Researcher: One arginine on this target meets side chains from two binder helices at once. The target is the SprT-like protein from Bacillales, possibly just one domain of it.

Target sequence: MENAELQALMESVSVEYFGKSFSHQARFNARLRTTGGRYLLRSHDIEMNPKYLSTFGKAEFIQIMKHELCHYHLHLENRGYKHRDADFRNLLREVGAPRFCKPIEMEKNLHGYACKKCGTSFMRQRKMNVSRYRCGRCGGKLVYSGQKKGMQASFNEK

Starting minibinder: QPPLMTPSKEDLLEVIKEIVATDLPLDYYDEKENVKRMYKFLREKEAIAVTEDEVYEILKENGLI

This is the structural model for those sequences.
Amino acid sequence: MENAELQALMESVSVEYFGKSFSHQARFNARLRTTGGRYLLRSHDIEMNPKYLSTFGKAEFIQIMKHELCHYHLHLENRGYKHRDADFRNLLREVGAPRFCKPIEMEKNLHGYACKKCGTSFMRQRKMNVSRYRCGRCGGKLVYSGQKKGMQASFNEK
Amino acid sequence: QPPLMTPSKEDLLEVIKEIVATDLPLDYYDEKENVKRMYKFLREKEAIAVTEDEVYEILKENGLI
Repeated sequence: MENAELQALMESVSVEYFGKSFSHQARFNARLRTTGGRYLLRSHDIEMNPKYLSTFGKAEFIQIMKHELCHYHLHLENRGYKHRDADFRNLLREVGAPRFCKPIEMEKNLHGYACKKCGTSFMRQRKMNVSRYRCGRCGGKLVYSGQKKGMQASFNEK
Repeated sequence: QPPLMTPSKEDLLEVIKEIVATDLPLDYYDEKENVKRMYKFLREKEAIAVTEDEVYEILKENGLI
């Protein structure tokens, strides 16, 4: 599915479930890791995570589109659009959209670091420059020690 | 609890901005909830030693909350 097909699908879902036009842009963002999509408050655009479509299929992906469209329509109407707002919870229920998307469980390459002084090992999701980091155990300098494979679920959101 | 690393303040901000862009959008939560979510993510997924107060200060100083 390309961005043009995503746009047409978002517009169709908006009319079908909300009775309202989606008038901004929908696009994929492959940098999204743990979220199924997001509504951008400044541009009013919606970004979708392509991994959710490939992992769970179109029916689940449409559920996430409904969730983002709840933020979109409520925000433009100057109503409560945040997850804890009553207007948002009510609209989610009305359109049958989930509050939480299914987590993606996939093999991930974790990045290892080691303390030069005490030898303590650390694992993190991102490879980033640690020349200005210090070991939390002994204050020693760190070095990159390579990749390791691991399994991780998406970070849970309330 | 896995062992933790201590970044510089500048490097902490860099990783926070990447997390916001990829994992934890901040737009739909109250300020207190955003601090708690970021605090947990930094410790649990990035092995970063940080307090909730430090997360609050850096988010607030940079207009992220």

How does the binder sit around that arginine?

Modeller: That is target R126, contacted by binder E18, T22 and D23 from the first helix and E46 from the second. Elsewhere, a short binder strand pairs with the target backbone at R134. All structures and outcomes here are computed predictions, not experimental measurements.

Researcher: Each mutant is made from the best design so far, the baseline, and compared with it. Do L4E and D23E together make a better or a worse binder?

Modeller: A worse one, by prediction. Loop residue L4 makes a backbone hydrogen bond to target G136, while D23 forms salt bridges with target R33 and R126 and hydrogen bonds with target T34. The mutant cannot be placed reliably, and neither edit can be blamed alone.

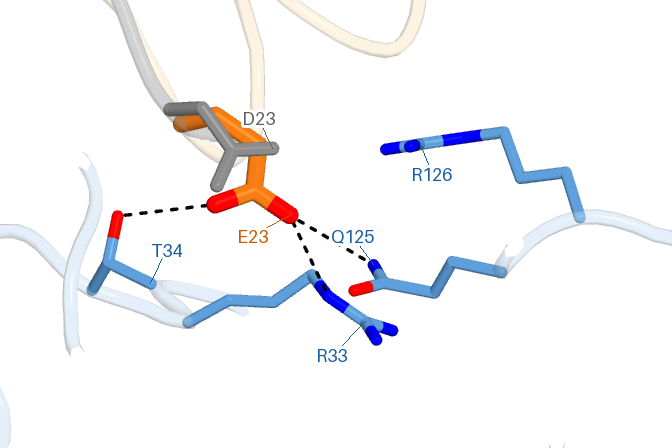
D23E beside target R33, T34 and R126, with the old side chain gray, the new one orange and target residues blue. Only one of the repeated predictions is pictured each time, with dashes for its possible hydrogen bonds; the discussion ignores those that don't recur across predictions.

Researcher: Does Y28S tend to improve or spoil binding?

Modeller: It is predicted to spoil it. This loop tyrosine rests against target Y39, H71 and H83 and hydrogen-bonds to the Y39 backbone. Serine probably lacks the reach to replace it, though the mutant's pose is too uncertain to confirm that.

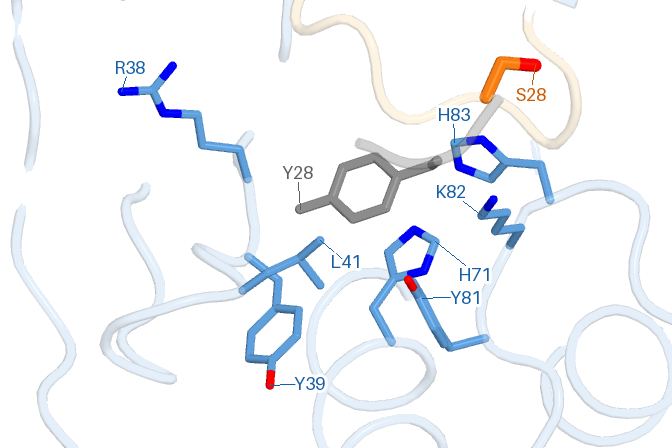
Y28S laid onto the earlier pose, with target Y39, H71 and H83.

Researcher: Is T6V harmful or helpful to the complex?

Modeller: Helpful, as modelled, and it becomes the baseline. Both residues make the same backbone hydrogen bond from the strand to target R134. Valine swaps a hydroxyl for a methyl, but that unchanged contact does not explain the gain.

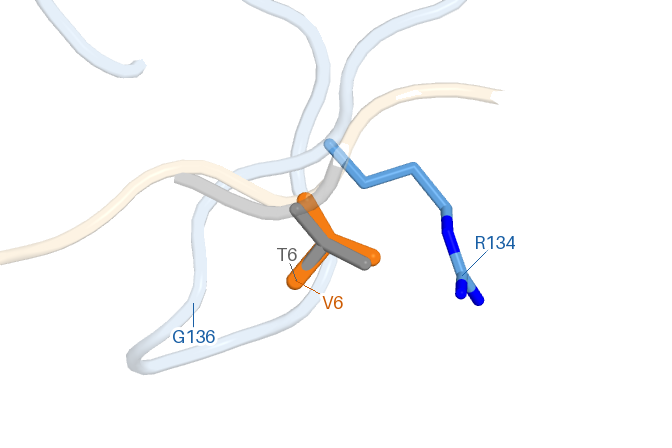
T6V with target R134 and G136.

Researcher: Do Y28E and Y29E give a better or a worse binder?

Modeller: A worse one is predicted, so both are dropped. In this baseline's loop, Y28 leans on target R38 and Y29 grazes target K82. Both glutamates lie by target L41 instead, a poor partner for charge. Binder S8 also loses its backbone bond to target R132, and binder R37 its salt bridge to target E157.

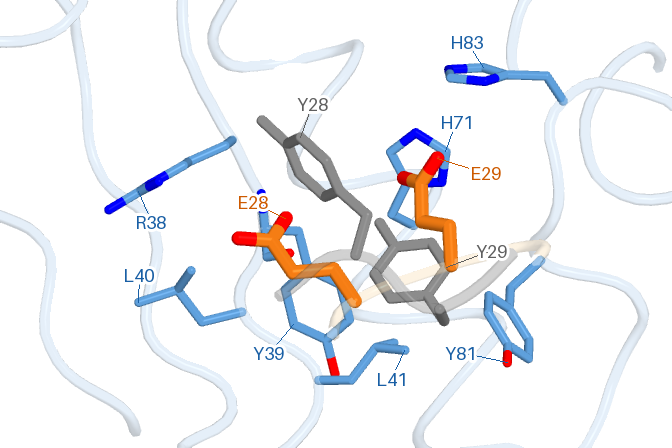
Y28E and Y29E with target R38, L41 and H83.

Researcher: Does D11A improve binding or spoil it?

Modeller: It improves predicted binding and is kept. In the first helix, alanine still sits against target R132 and Y133. The aspartate's salt bridge to R132 goes, but binder E14 forms one instead, so a small neutral residue may be all this spot needs.

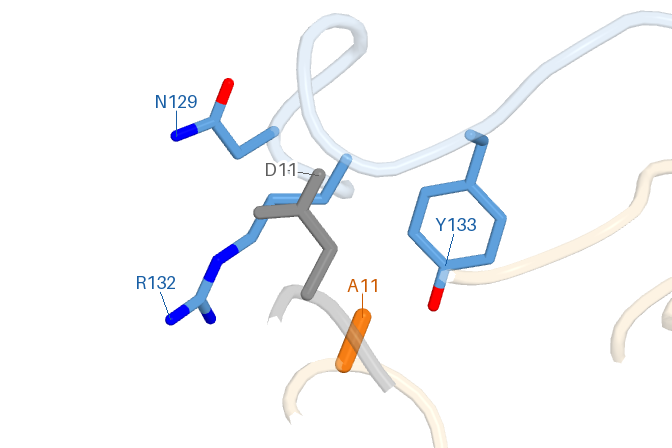
D11A with target R132 and Y133.

Researcher: Are E18D and A21E harmful or helpful?

Modeller: Helpful in the prediction, and both first-helix edits carry forward. E18 pairs with target R126, whereas D18 bridges both R126 and R31. Binder E21 keeps alanine's backbone hydrogen bond with target R38 and adds a salt bridge to R31. Better charge matching is the likely reason, though the credit cannot be divided.

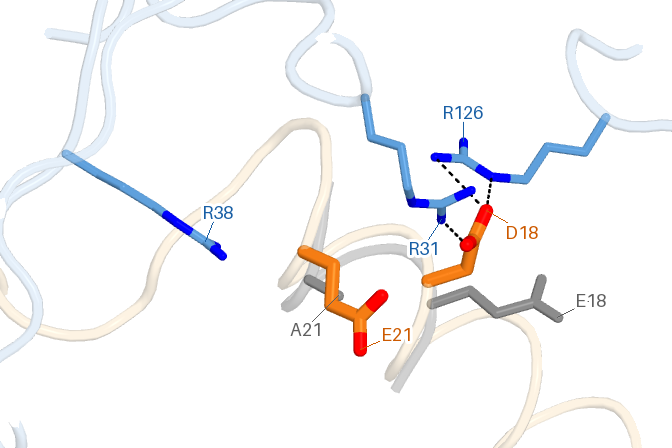
E18D and A21E with target R31, R38 and R126.

Researcher: Does Y29E alone make a better or a worse binder?

Modeller: Neither; it is predicted to stay comparable, and the baseline stands. Both residues lie against target H83. Glutamate adds a hydrogen bond there and a salt bridge to target R99, while binder E33 stops packing against target R84. New polar contacts need not bring a net gain.

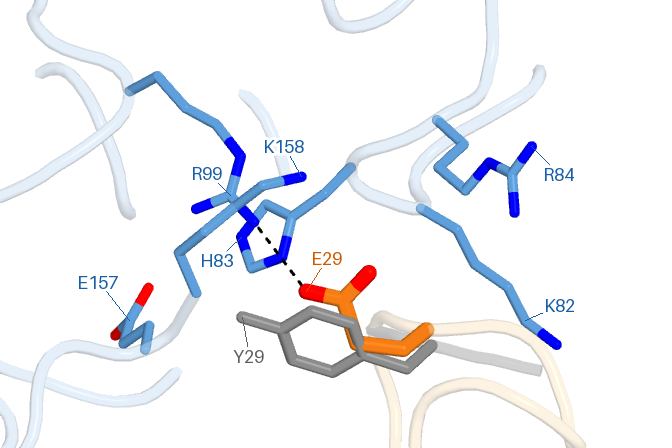
Y29E with target H83, R84 and R99.

Researcher: Do T22S and Y28R tend to improve or spoil binding?

Modeller: They are expected to spoil it. Serine keeps the backbone bond to target R33 but loses threonine's contacts with target R31 and R126. Arginine trades the tyrosine's hold on target Y39 for contacts that include salt bridges to target E68 and E157. Either edit could be responsible.

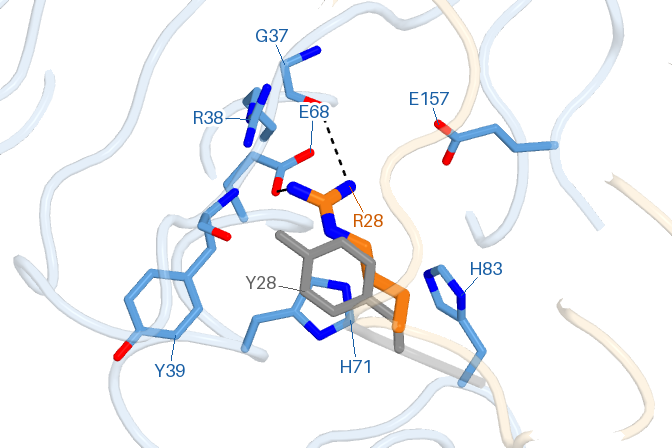
Y28R with target Y39, E68, H83 and E157.

Researcher: Is the pair P7A and I19V harmful or helpful?

Modeller: Helpful, as computed, so both join the baseline. In the strand, alanine meets target Y133 as proline does. In the first helix, valine only brushes target R126, like isoleucine. Binder E46 gains a backbone hydrogen bond with target R124, but the edited residues' own contacts offer no explanation.

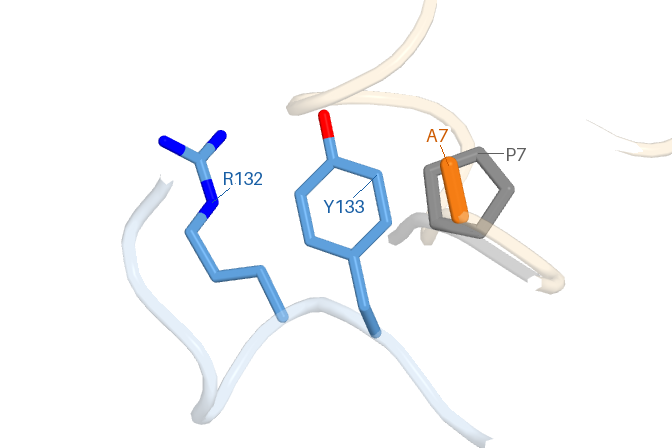
P7A with target R132 and Y133.

Researcher: On this baseline, do Y28E and Y29E make a better or a worse binder?

Modeller: Neither; the prediction is comparable, and the tyrosines stay. E28 preserves the tyrosine's bond to the target Y39 backbone and its contacts with target H71 and H83, despite nearing the like-charged target E68. Binder E29 exchanges target K158 for a salt bridge to R99. The pair's effect seems to depend on how the loop is seated.

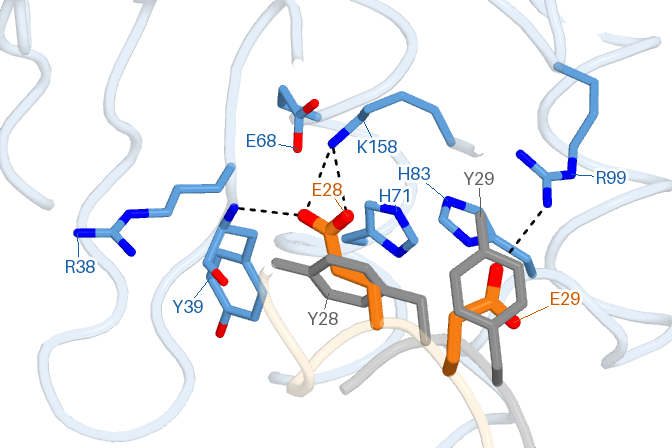
Y28E and Y29E with target Y39, E68, H83 and R99.

Researcher: Do E10I and A11L improve or spoil binding?

Modeller: They spoil predicted binding severely. In the first helix, isoleucine loses E10's backbone hydrogen bond with target R132, while leucine, like alanine, touches target R132 and Y133. Backbone bonds from binder S8 to target R132 and binder E46 to target R124 also go. Added bulk may displace this segment, but neither edit is isolated.

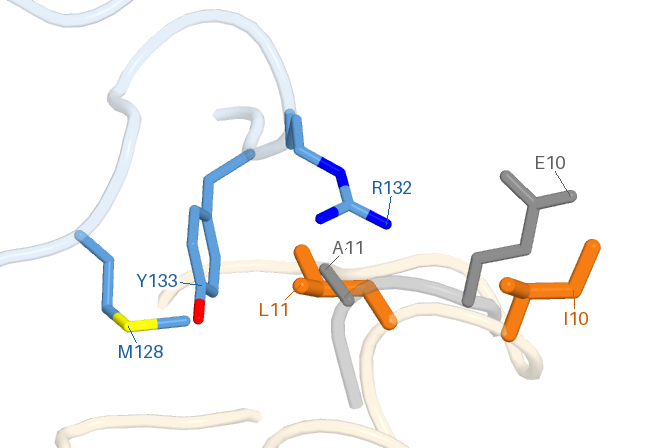
E10I and A11L with target M128, R132 and Y133.

Researcher: Is E21Q harmful or helpful?

Modeller: Harmful, in the model. Glutamate has a salt bridge to target R31 and a backbone hydrogen bond with target R38, whereas glutamine merely skims both. Neighbouring binder T22 and D23 lose contacts too. Since the two side chains are similar in size, the missing charge is the probable cause.

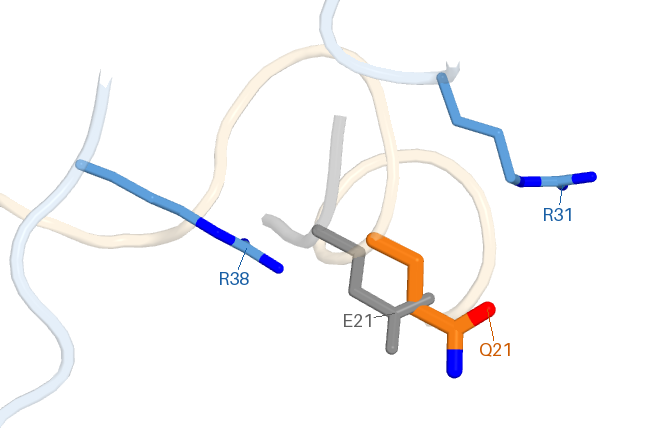
E21Q with target R31 and R38.

Researcher: Does A47G give a better or a worse binder?

Modeller: A far worse one, by prediction. This loop alanine scarcely reaches target M123 and R124, and glycine makes no stable contact. The binder's N-terminal contacts also slip by one residue. Glycine's flexibility might unsettle the fold; the local contacts cannot explain so large a drop.

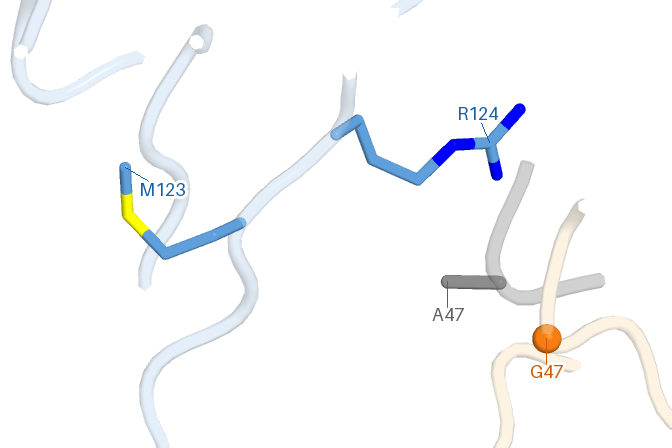
A47G with target M123 and R124.

Researcher: Does P25H tend to improve or spoil binding?

Modeller: It seems to do neither in the prediction, so proline stays. The loop proline grazes target R38, while histidine settles against target T35 and R38. Binder E21 gains a salt bridge to R38, but binder D23 loses one to target R33, so the changes may cancel.

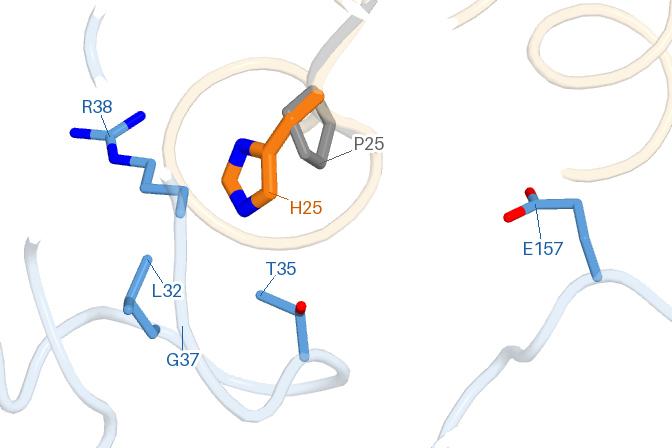
P25H with target T35 and R38.

Researcher: Is Y29E harmful or helpful on the present baseline?

Modeller: Roughly neutral, as modelled, and it is not adopted. Tyrosine here contacts target H83 and K158. Glutamate gives up K158, hydrogen-bonds to H83 and pairs with target R99, apparently an even exchange.

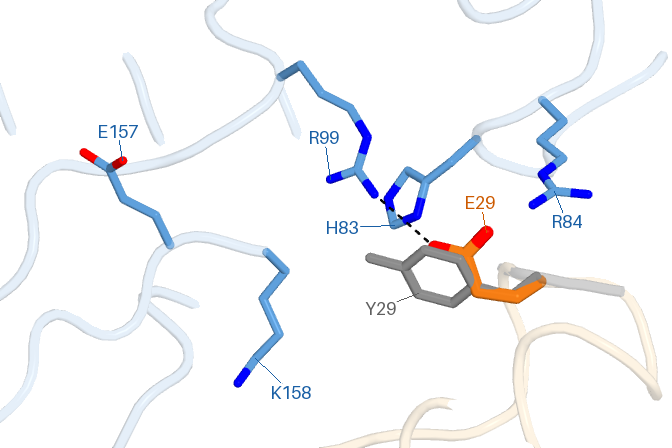
Y29E with target H83, R99 and K158.

Researcher: Do D27N and Y28E make a better or a worse binder?

Modeller: The prediction is a worse binder. Asparagine loses D27's contact with target L41, and E28 moves onto that leucine, leaving target Y39, H71 and H83. Binder Y29 shifts toward H71, and binder D18 loses its salt bridge to target R31. As with the first E28 mutant, a displaced loop may be the cost.

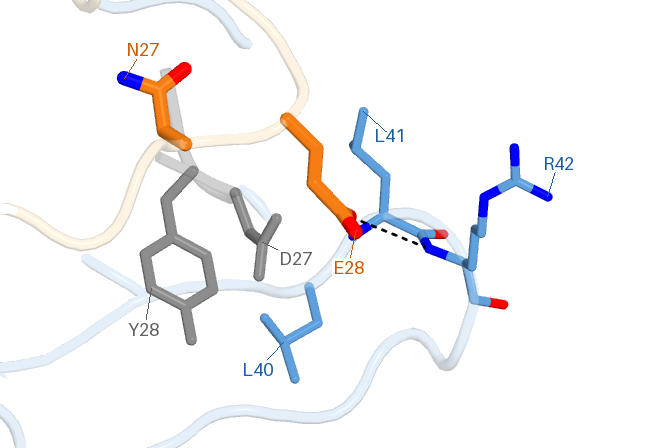
D27N and Y28E with target L40, L41 and R42, the old binder laid onto the new pose.

Researcher: Do Y29E and K36R improve or spoil binding?

Modeller: They are predicted to spoil it badly. Binder position 29 loses target H83 and K158, and binder Y28 loses a backbone bond with H83. Position 36, in the second helix, has no lasting target contact with either side chain. Y29E alone is neutral, which implicates K36R or the combination, by an unclear mechanism.

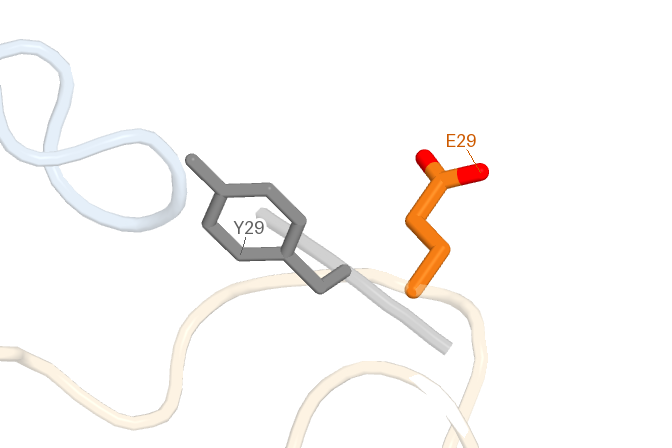
Y29E, with the old binder laid onto the new pose and no target residue near enough to draw.

Researcher: Is F41Y harmful or helpful?

Modeller: Harmful, as computed. From the second helix, either ring rests on target F155, and tyrosine adds hydrogen bonds to target Q125 and R126. Those contacts do not explain the decline; perhaps stripping water from the hydroxyl costs more than the bonds return.

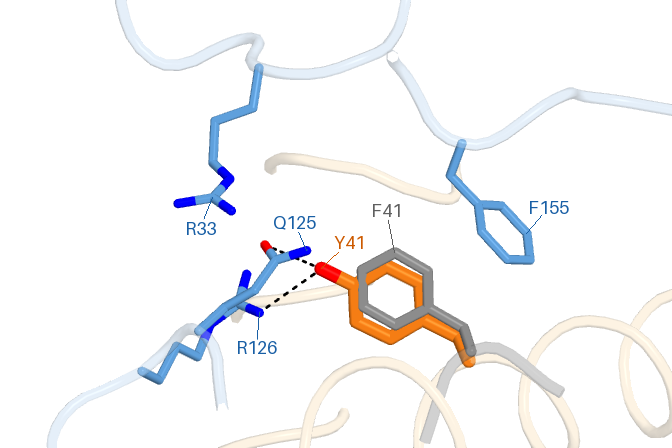
F41Y with target Q125, R126 and F155.

Researcher: Does E21D make a better or a worse binder?

Modeller: Neither; predicted binding stays comparable, and E21 remains. Aspartate keeps the salt bridge to target R31 and the backbone bond with target R38, and adds a salt bridge to R38. Set beside E21Q, this suggests that charge matters more than length.

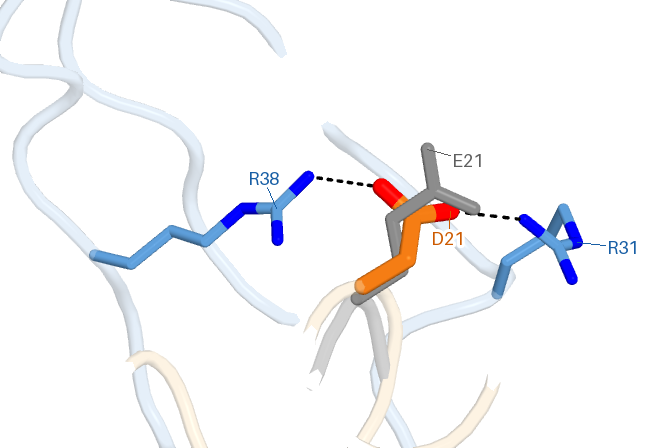
E21D with target R31 and R38.

Researcher: Which design is best overall?

Modeller: The one carrying T6V, P7A, D11A, E18D, I19V and A21E. It is predicted to be far better than the start, with a confidently modelled interface.

Final sequence: QPPLMVASKEALLEVIKDVVETDLPLDYYDEKENVKRMYKFLREKEAIAVTEDEVYEILKENGLI

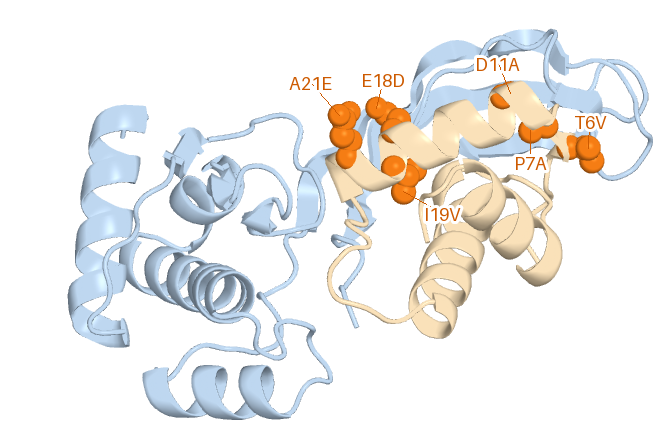
The whole final complex, with the target pale blue, the binder pale orange and side chains that differ from the start as orange spheres.

Researcher: What does this target want from a binder?

Modeller: The predictions favor acidic side chains facing its arginines: binder D18, an acid at 21, D23 and E46 serve target R31, R33, R124 and R126, while binder E14 meets target R132. They also favor backbone pairing along target R132 to G136, with valine at binder position 6 and small residues at 7 and 11 against target Y133.

Binder Y28 is the most dependable choice against target Y39, H71 and H83, and phenylalanine at binder position 41 is preferred to tyrosine against target F155. Taken singly, histidine at binder position 25 and glutamate at 29 are tolerated.

The predictions argue against a neutral residue at binder position 21, serine at 28 and glycine at 47, and strongly against the pairs E10I with A11L and Y29E with K36R. Extra hydrogen bonds or salt bridges alone do not assure better predicted binding.